The starting design is a 64-residue minibinder that lays its fourth strand alongside a strand of the CS domain of human ubiquitin carboxyl-terminal hydrolase 19. All structures and binding effects here are computed predictions, not measurements.

Target: LAFVKNDSYEKGPDSVVVHVYVKEICRDTSRVLFREQDFTLIFQTRDGNFLRLHPGCGPHTTFRWQVKLRNLIEPEQCTFCFTASRIDICLRKRQSQRWGGLE

Starting design: SRSVRVRPTKDGSLILYVRERDRVVRLEGMRIGAGWFDSYTGDEELAEESIELFEELWDRFVRQ

This is the structural model for those sequences.
């Protein structure tokens, strides 16, 4: 099982942006769930290059990534978006402060 | 009623084969920091229920 390529950065004192580099996300079956101190990315993909890294996986396989966050977020103000080349997640911090890291 | 087979892999992941009545799931996961990354095929509800079991068994079988 190979982990997904990703990065993150703090966008000012109030937000953290996370990018997950997976193409061809199945929008109907993919989503991000936010809680007060974690998020769970749930996705399916048709990207053949990605699936070849995961023997036995296919378009009906569900991948999940749960991240335990360093600090609290406001779940209802967090957003996500699927683009052609990646998944963009924006976390709204509960307190305006520098985290220094995602986890 | 619920049966579980556990198989660690050479890549540092843990495979769970979970069966409960007519529900079946194969879940392969790895811990990432305090969180986790996994893939599953099979019953979605059983996969959701199996995450707690995966977290519990991780320390026993992969040991990090």
């Amino acid at each position: 099982l190979a982990f997904v390529k990703n990065d993150s950065y703090e966008k000012g004192p109030d937000s953290v942006v996370v990018h997950v580099y997976v193409k061809e996300i199945c929008r109907d079956t993919s989503r991000v769930l936010f809680r007060e101190q974690d998020f769970t990315l749930i996705f399916q993909t048709r990207d053949g290059n990605f699936l070849r890294l995961h023997p036995g996986c296919g378009p009906h396989t569900t991948f999940r990534w749960q991240v335990k966050l360093r600090n609290l977020i406001e779940p209802e103000q967090c957003t996500f978006c699927f683009t052609a080349s990646r998944i963009d997640i924006c976390l709204r911090k509960r307190q305006s402060q520098r985290w220094g890291g995602l986890e | 009623s619920r049966s579980v087979r556990v198989r660690p892999t050479k890549d540092g992941s843990l495979i769970l084969y979970v069966r409960e009545r007519d529900r079946v799931v194969r879940l392969e996961g790895m811990r990432i920091g305090a969180g986790w990354f996994d893939s599953y095929t099979g019953d979605e509800e059983l996969a959701e229920e199996s995450i707690e079991l995966f977290e519990e068994l991780w320390d026993r079988f992969v040991r990090q």

Binder residues Trp36, Asp38 and Tyr40 form backbone hydrogen bonds with target Gln66, Arg64 and Thr62. Binder Phe37 sits against a largely hydrophobic patch that includes target Leu1, Phe3, Phe63 and Trp65, while the binder's third strand covers the start of the target chain. Below, residues belong to the binder unless marked as the target's.

## Positions 28 and 47

What do Glu28Leu and Ala47Glu do to the starting design?

Result: The modelled interface deteriorates, and neither is kept. Leucine cannot reproduce the hydrogen bond from Glu28 to the backbone of target Leu1. The binder shifts, and Met30 and Ile32 lose their packing too. Helix position 47 only grazes target Arg64 either way, making Glu28Leu the likelier cause.

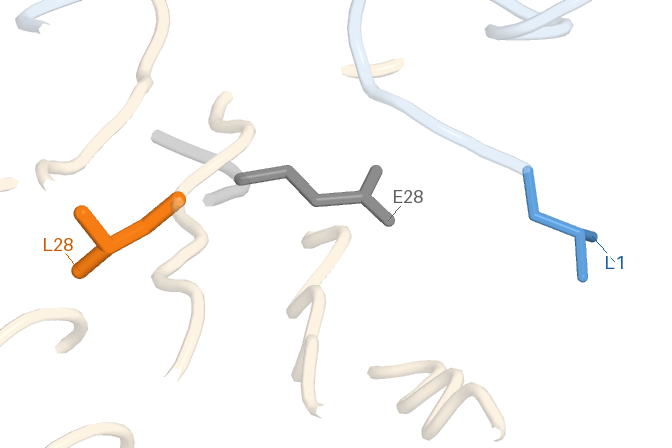
Glu28Leu beside target Leu1, with the old side chain gray, the new one orange and target residues blue. Here and below, any dashes link polar atoms that lie close in one sampled model; a bond that most other predictions lack is treated as absent in the text.

## Position 32

How does the third strand respond to Ile32Pro?

Result: This substitution is predicted to be harmful and is dropped. Proline still touches target Phe3, but Met30 leaves target Leu1 and Ala2, and Ala34 leaves target Lys68. Proline's constrained backbone may distort the strand, outweighing new hydrogen bonds to target Glu103.

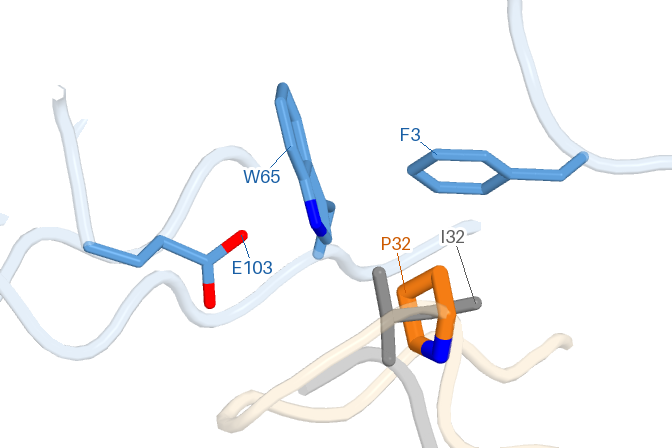
Ile32Pro with target Phe3, Trp65 and Glu103.

## Positions 22 and 40

What follows from pairing Asp22Arg with Tyr40Trp?

Result: A slight predicted gain makes this mutant the running best. Trp40 keeps tyrosine's backbone pairing and its packing against target Thr62 and Arg64, which a larger ring may cover better. Loop position 22 has no lasting target contact, though the two effects are not separated.

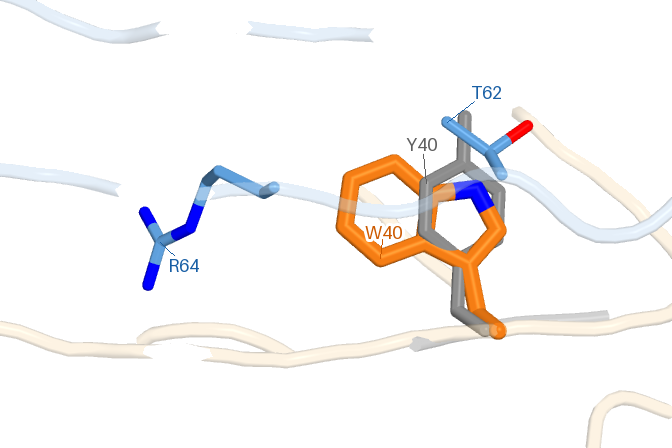
Tyr40Trp with target Thr62 and Arg64.

## Position 26

Does Arg26Val, in the third strand, matter?

Result: It is predicted to be harmless, but offers no advantage and is left behind. Arginine only brushes target Pro55 and valine makes no lasting contact, so little seems at stake.

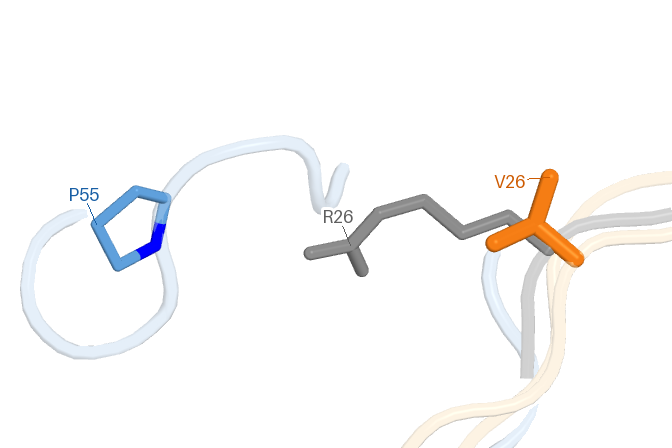
Arg26Val near target Pro55.

## Positions 37 and 39

How does the fourth strand fare with Phe37Met and Ser39Ala?

Result: The predicted loss is large, and both are discarded. The mutant cannot be placed reliably, so its contacts are unknown. Previously, Ser39 touched target Phe63 and Phe37 spanned the hydrophobic patch, where flexible methionine may replace a flat ring poorly.

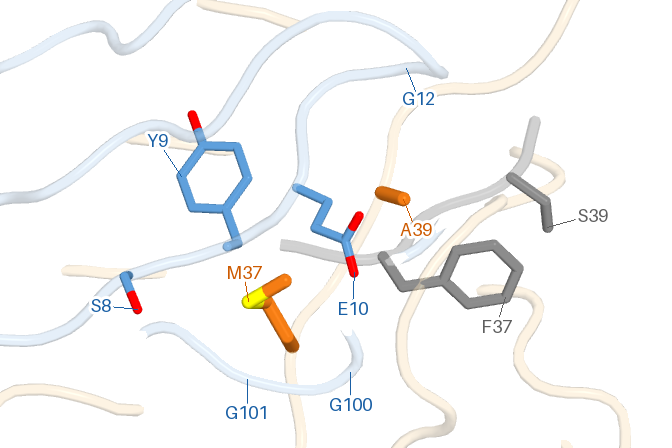
Phe37Met and Ser39Ala, with the old binder laid onto the new pose, near target Ser8, Tyr9 and Glu10.

## Positions 11, 26 and 36

What happens when Asp11Tyr, Arg26Met and Trp36Asn come together?

Result: The modelled interface deteriorates sharply, so the running best stands. Asp11 had bonded to the backbone of target Leu1, Trp36 had paired with target Gln66, and Arg26 was peripheral. Asparagine may support a strand less well, but without a trustworthy pose the cause stays open.

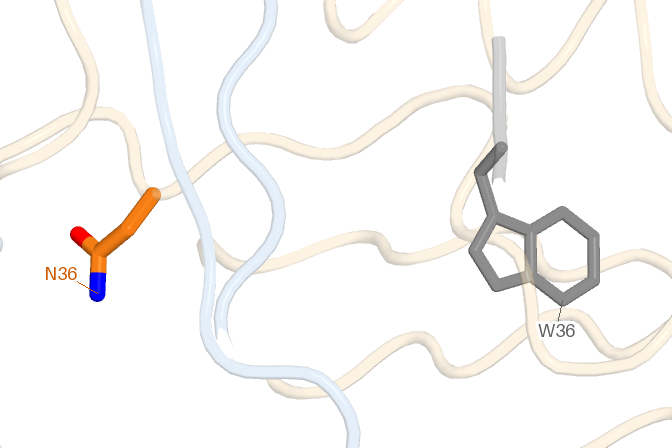
Trp36Asn, with the old binder laid onto the new pose and no target residue close enough to draw.

## Positions 28 and 29

What does Glu28Leu do alongside Gly29Val?

Result: The pair is predicted to be very harmful and is rejected. No dependable binding arrangement emerges. The glutamate that bonds to target Leu1 is again removed, and valine may crowd a spot where glycine just skims that residue.

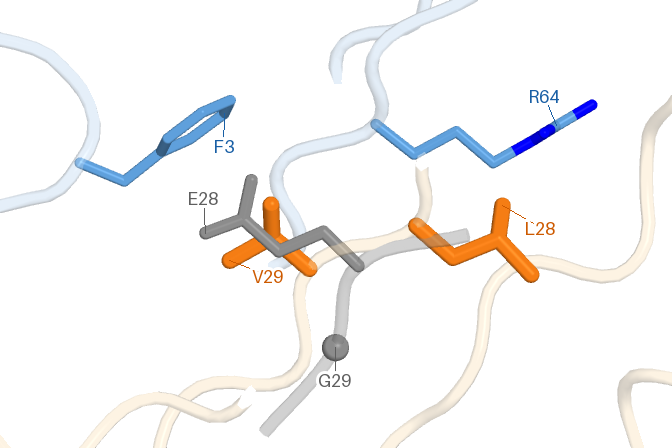
Glu28Leu and Gly29Val, with the old binder laid onto the new pose, near target Phe3 and Arg64.

## Position 41

How does Thr41Asn affect the end of the fourth strand?

Result: The modelled interface improves, and Asn41 joins the running best. It keeps threonine's hydrogen bond to target Thr61 and also packs against that residue. The longer amide may fit more closely, although Asp11 loses its bond to target Leu1 and Glu55 its salt bridge to target Arg64.

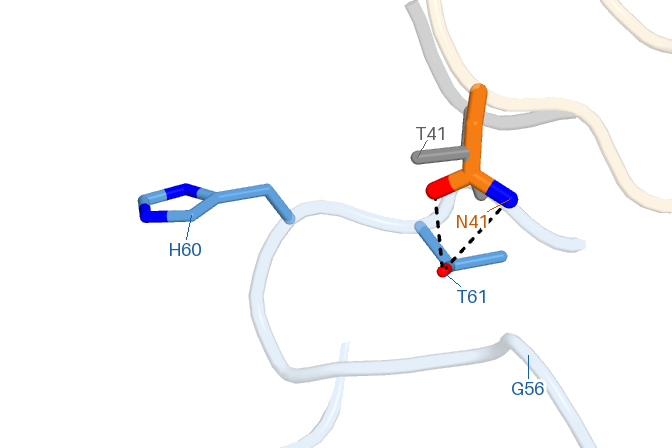
Thr41Asn with target Gly56, His60 and Thr61.

## Positions 11, 37 and 41

What comes of Asp11Ile, Phe37Tyr and Asn41Tyr?

Result: This mutant shows a large predicted loss and is set aside, with no credible pose. Asp11 was marginal, so suspicion falls on the tyrosines: one brings a hydroxyl to the hydrophobic patch, and the other replaces a compact partner of target Thr61 with a bulky ring.

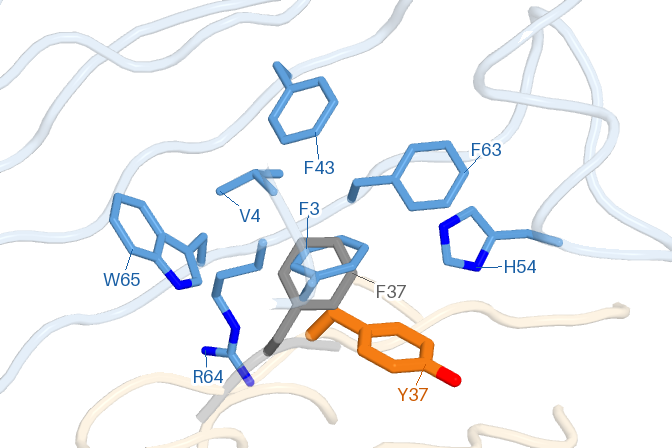
Phe37Tyr among target residues including Phe3, Val4, Phe63 and Trp65.

## Positions 39 and 41

Does Ser39Ala with Asn41Asp change anything?

Result: The modelled interface holds level, and the running best stays. Ala39 still touches target Phe63, and Asp41 retains the contacts with target Thr61 while adding a bond to its backbone. Alanine's apparent tolerance here points to Phe37Met as the main problem in the earlier pair.

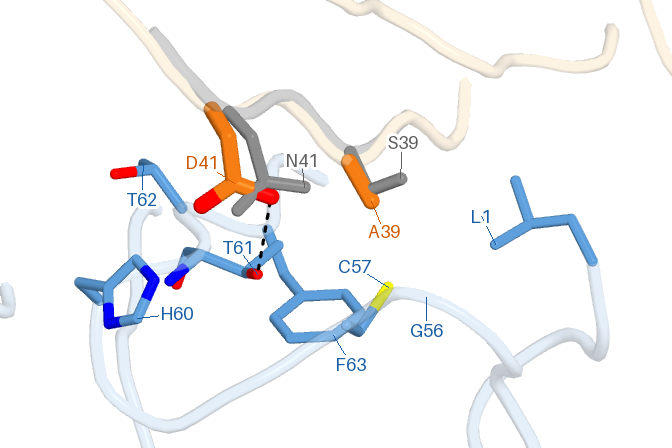
Ser39Ala and Asn41Asp with target residues including His60, Thr61 and Phe63.

## Positions 17, 32 and 38

Where do Tyr17Arg, Ile32Gln and Asp38Phe lead?

Result: A predicted loss is probable, and none is kept. Gln32 stays against target Phe3, reaches target Trp65 and bonds to the backbone of target Val4, but Phe37 loses target Phe3. Phe38 keeps its backbone pairing with target Arg64 without the salt bridge, and position 17 has no lasting contact. These mixed changes single out no cause.

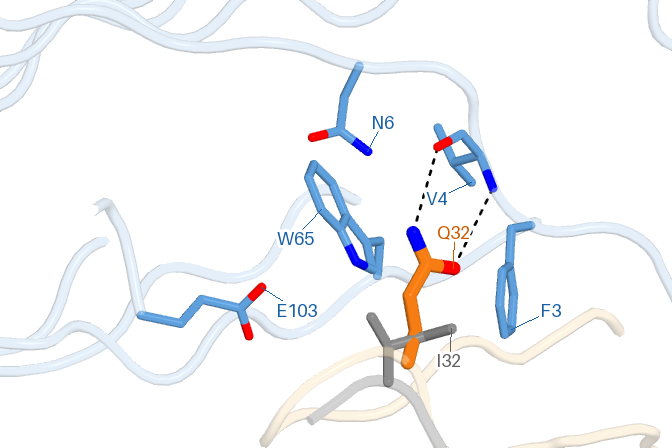
Ile32Gln with target Phe3, Val4, Asn6, Trp65 and Glu103.

## Positions 29 and 34

What is the effect of Gly29Leu with Ala34Gln?

Result: Together they are predicted to be harmful and are dropped. Gln34 rests on target Lys68 as alanine did. Leu29 finds no stable contact, and its neighbours Glu28 and Met30 both lose target Leu1, suggesting that bulk at 29 disturbs the third strand.

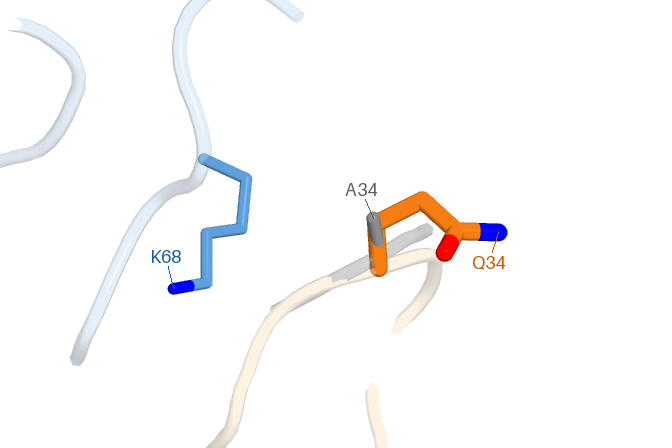
Ala34Gln beside target Lys68.

## Positions 8 and 41

How does a mutant with Pro8Lys and Asn41Thr compare?

Result: Its modelled interface deteriorates, so Pro8 and Asn41 remain. Threonine keeps the hydrogen bond to target Thr61 but gives up the packing, mirroring the earlier single substitution. Position 8 has no lasting target contact, though an indirect effect is possible.

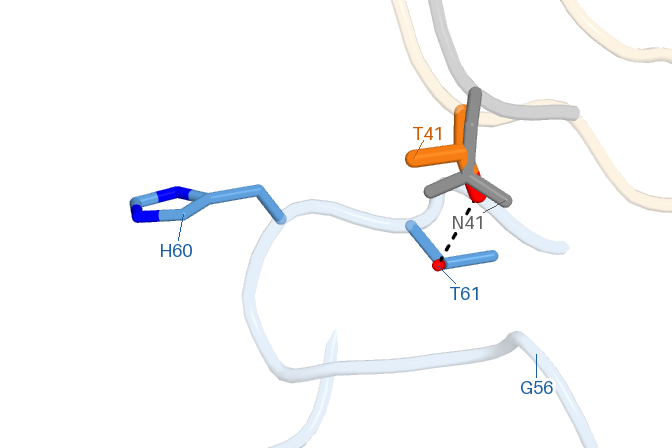
Asn41Thr with target Gly56, His60 and Thr61.

## Position 30

What does Met30Tyr do in the third strand?

Result: It is predicted to be neutral and is not adopted. Tyrosine still lies against target Leu1 and adds hydrogen bonds to the target backbone at Leu1 and Phe3. Glu28 meanwhile loses its hold on target Leu1, so the changes may cancel.

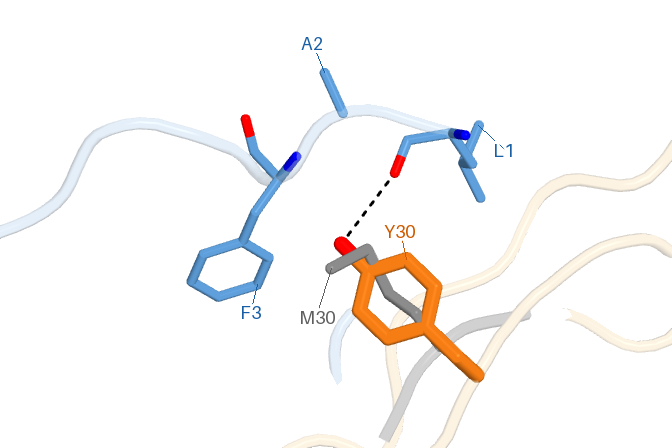
Met30Tyr with target Leu1, Ala2 and Phe3.

## Positions 34, 38 and 63

What happens with Ala34Ser, Asp38Ile and Arg63Ala?

Result: The combination is predicted to be helpful and becomes the running best. Ser34 keeps the loop against target Lys68 and adds hydrogen bonds to that residue's backbone and to target Glu103. Ile38 gives up the packing and salt bridge with target Arg64 but keeps the backbone pairing, which a strand-favoring, branched side chain may support. Position 63 has no lasting contact, and no substitution can be credited alone.

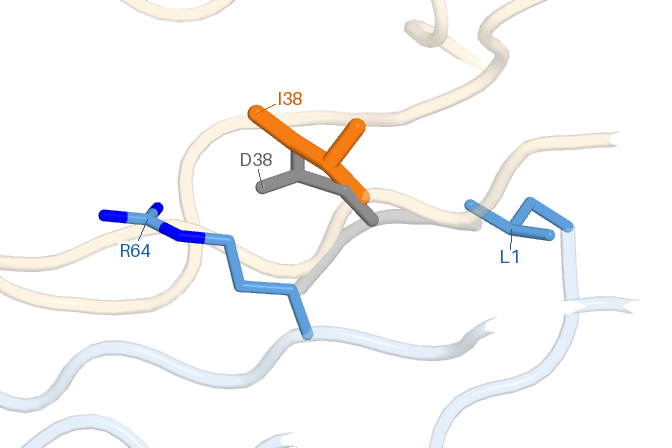
Asp38Ile with target Leu1 and Arg64.

## What the predictions favor

The best design overall carries Asp22Arg, Ala34Ser, Asp38Ile, Tyr40Trp, Thr41Asn and Arg63Ala, with a confidently modelled interface and a large predicted gain over the start.

Final design: SRSVRVRPTKDGSLILYVRERRRVVRLEGMRIGSGWFISWNGDEELAEESIELFEELWDRFVAQ

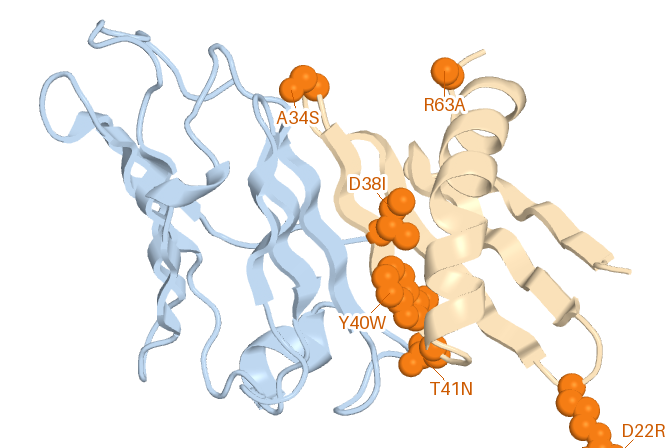
The final complex, with the target pale blue, the binder pale orange and side chains that differ from the start as orange spheres.

The predictions favor a binder strand whose positions 36, 38 and 40 pair with the backbone of target Gln66, Arg64 and Thr62. A salt bridge from 38 is dispensable. Phenylalanine suits 37, facing the hydrophobic patch, with a small residue at 39, an aromatic at 40, and asparagine or possibly aspartate at 41 against target Thr61. Glu28, Met30 and Ile32 cover target Leu1 and Phe3, with tyrosine tolerated at 30, while serine at 34 offers hydrogen bonds to target Lys68 and Glu103.

The predictions argue against proline at 32. Less certainly, because these come only in combinations, they disfavor leucine at 28, bulk at 29, asparagine at 36, methionine or tyrosine at 37, and tyrosine at 41.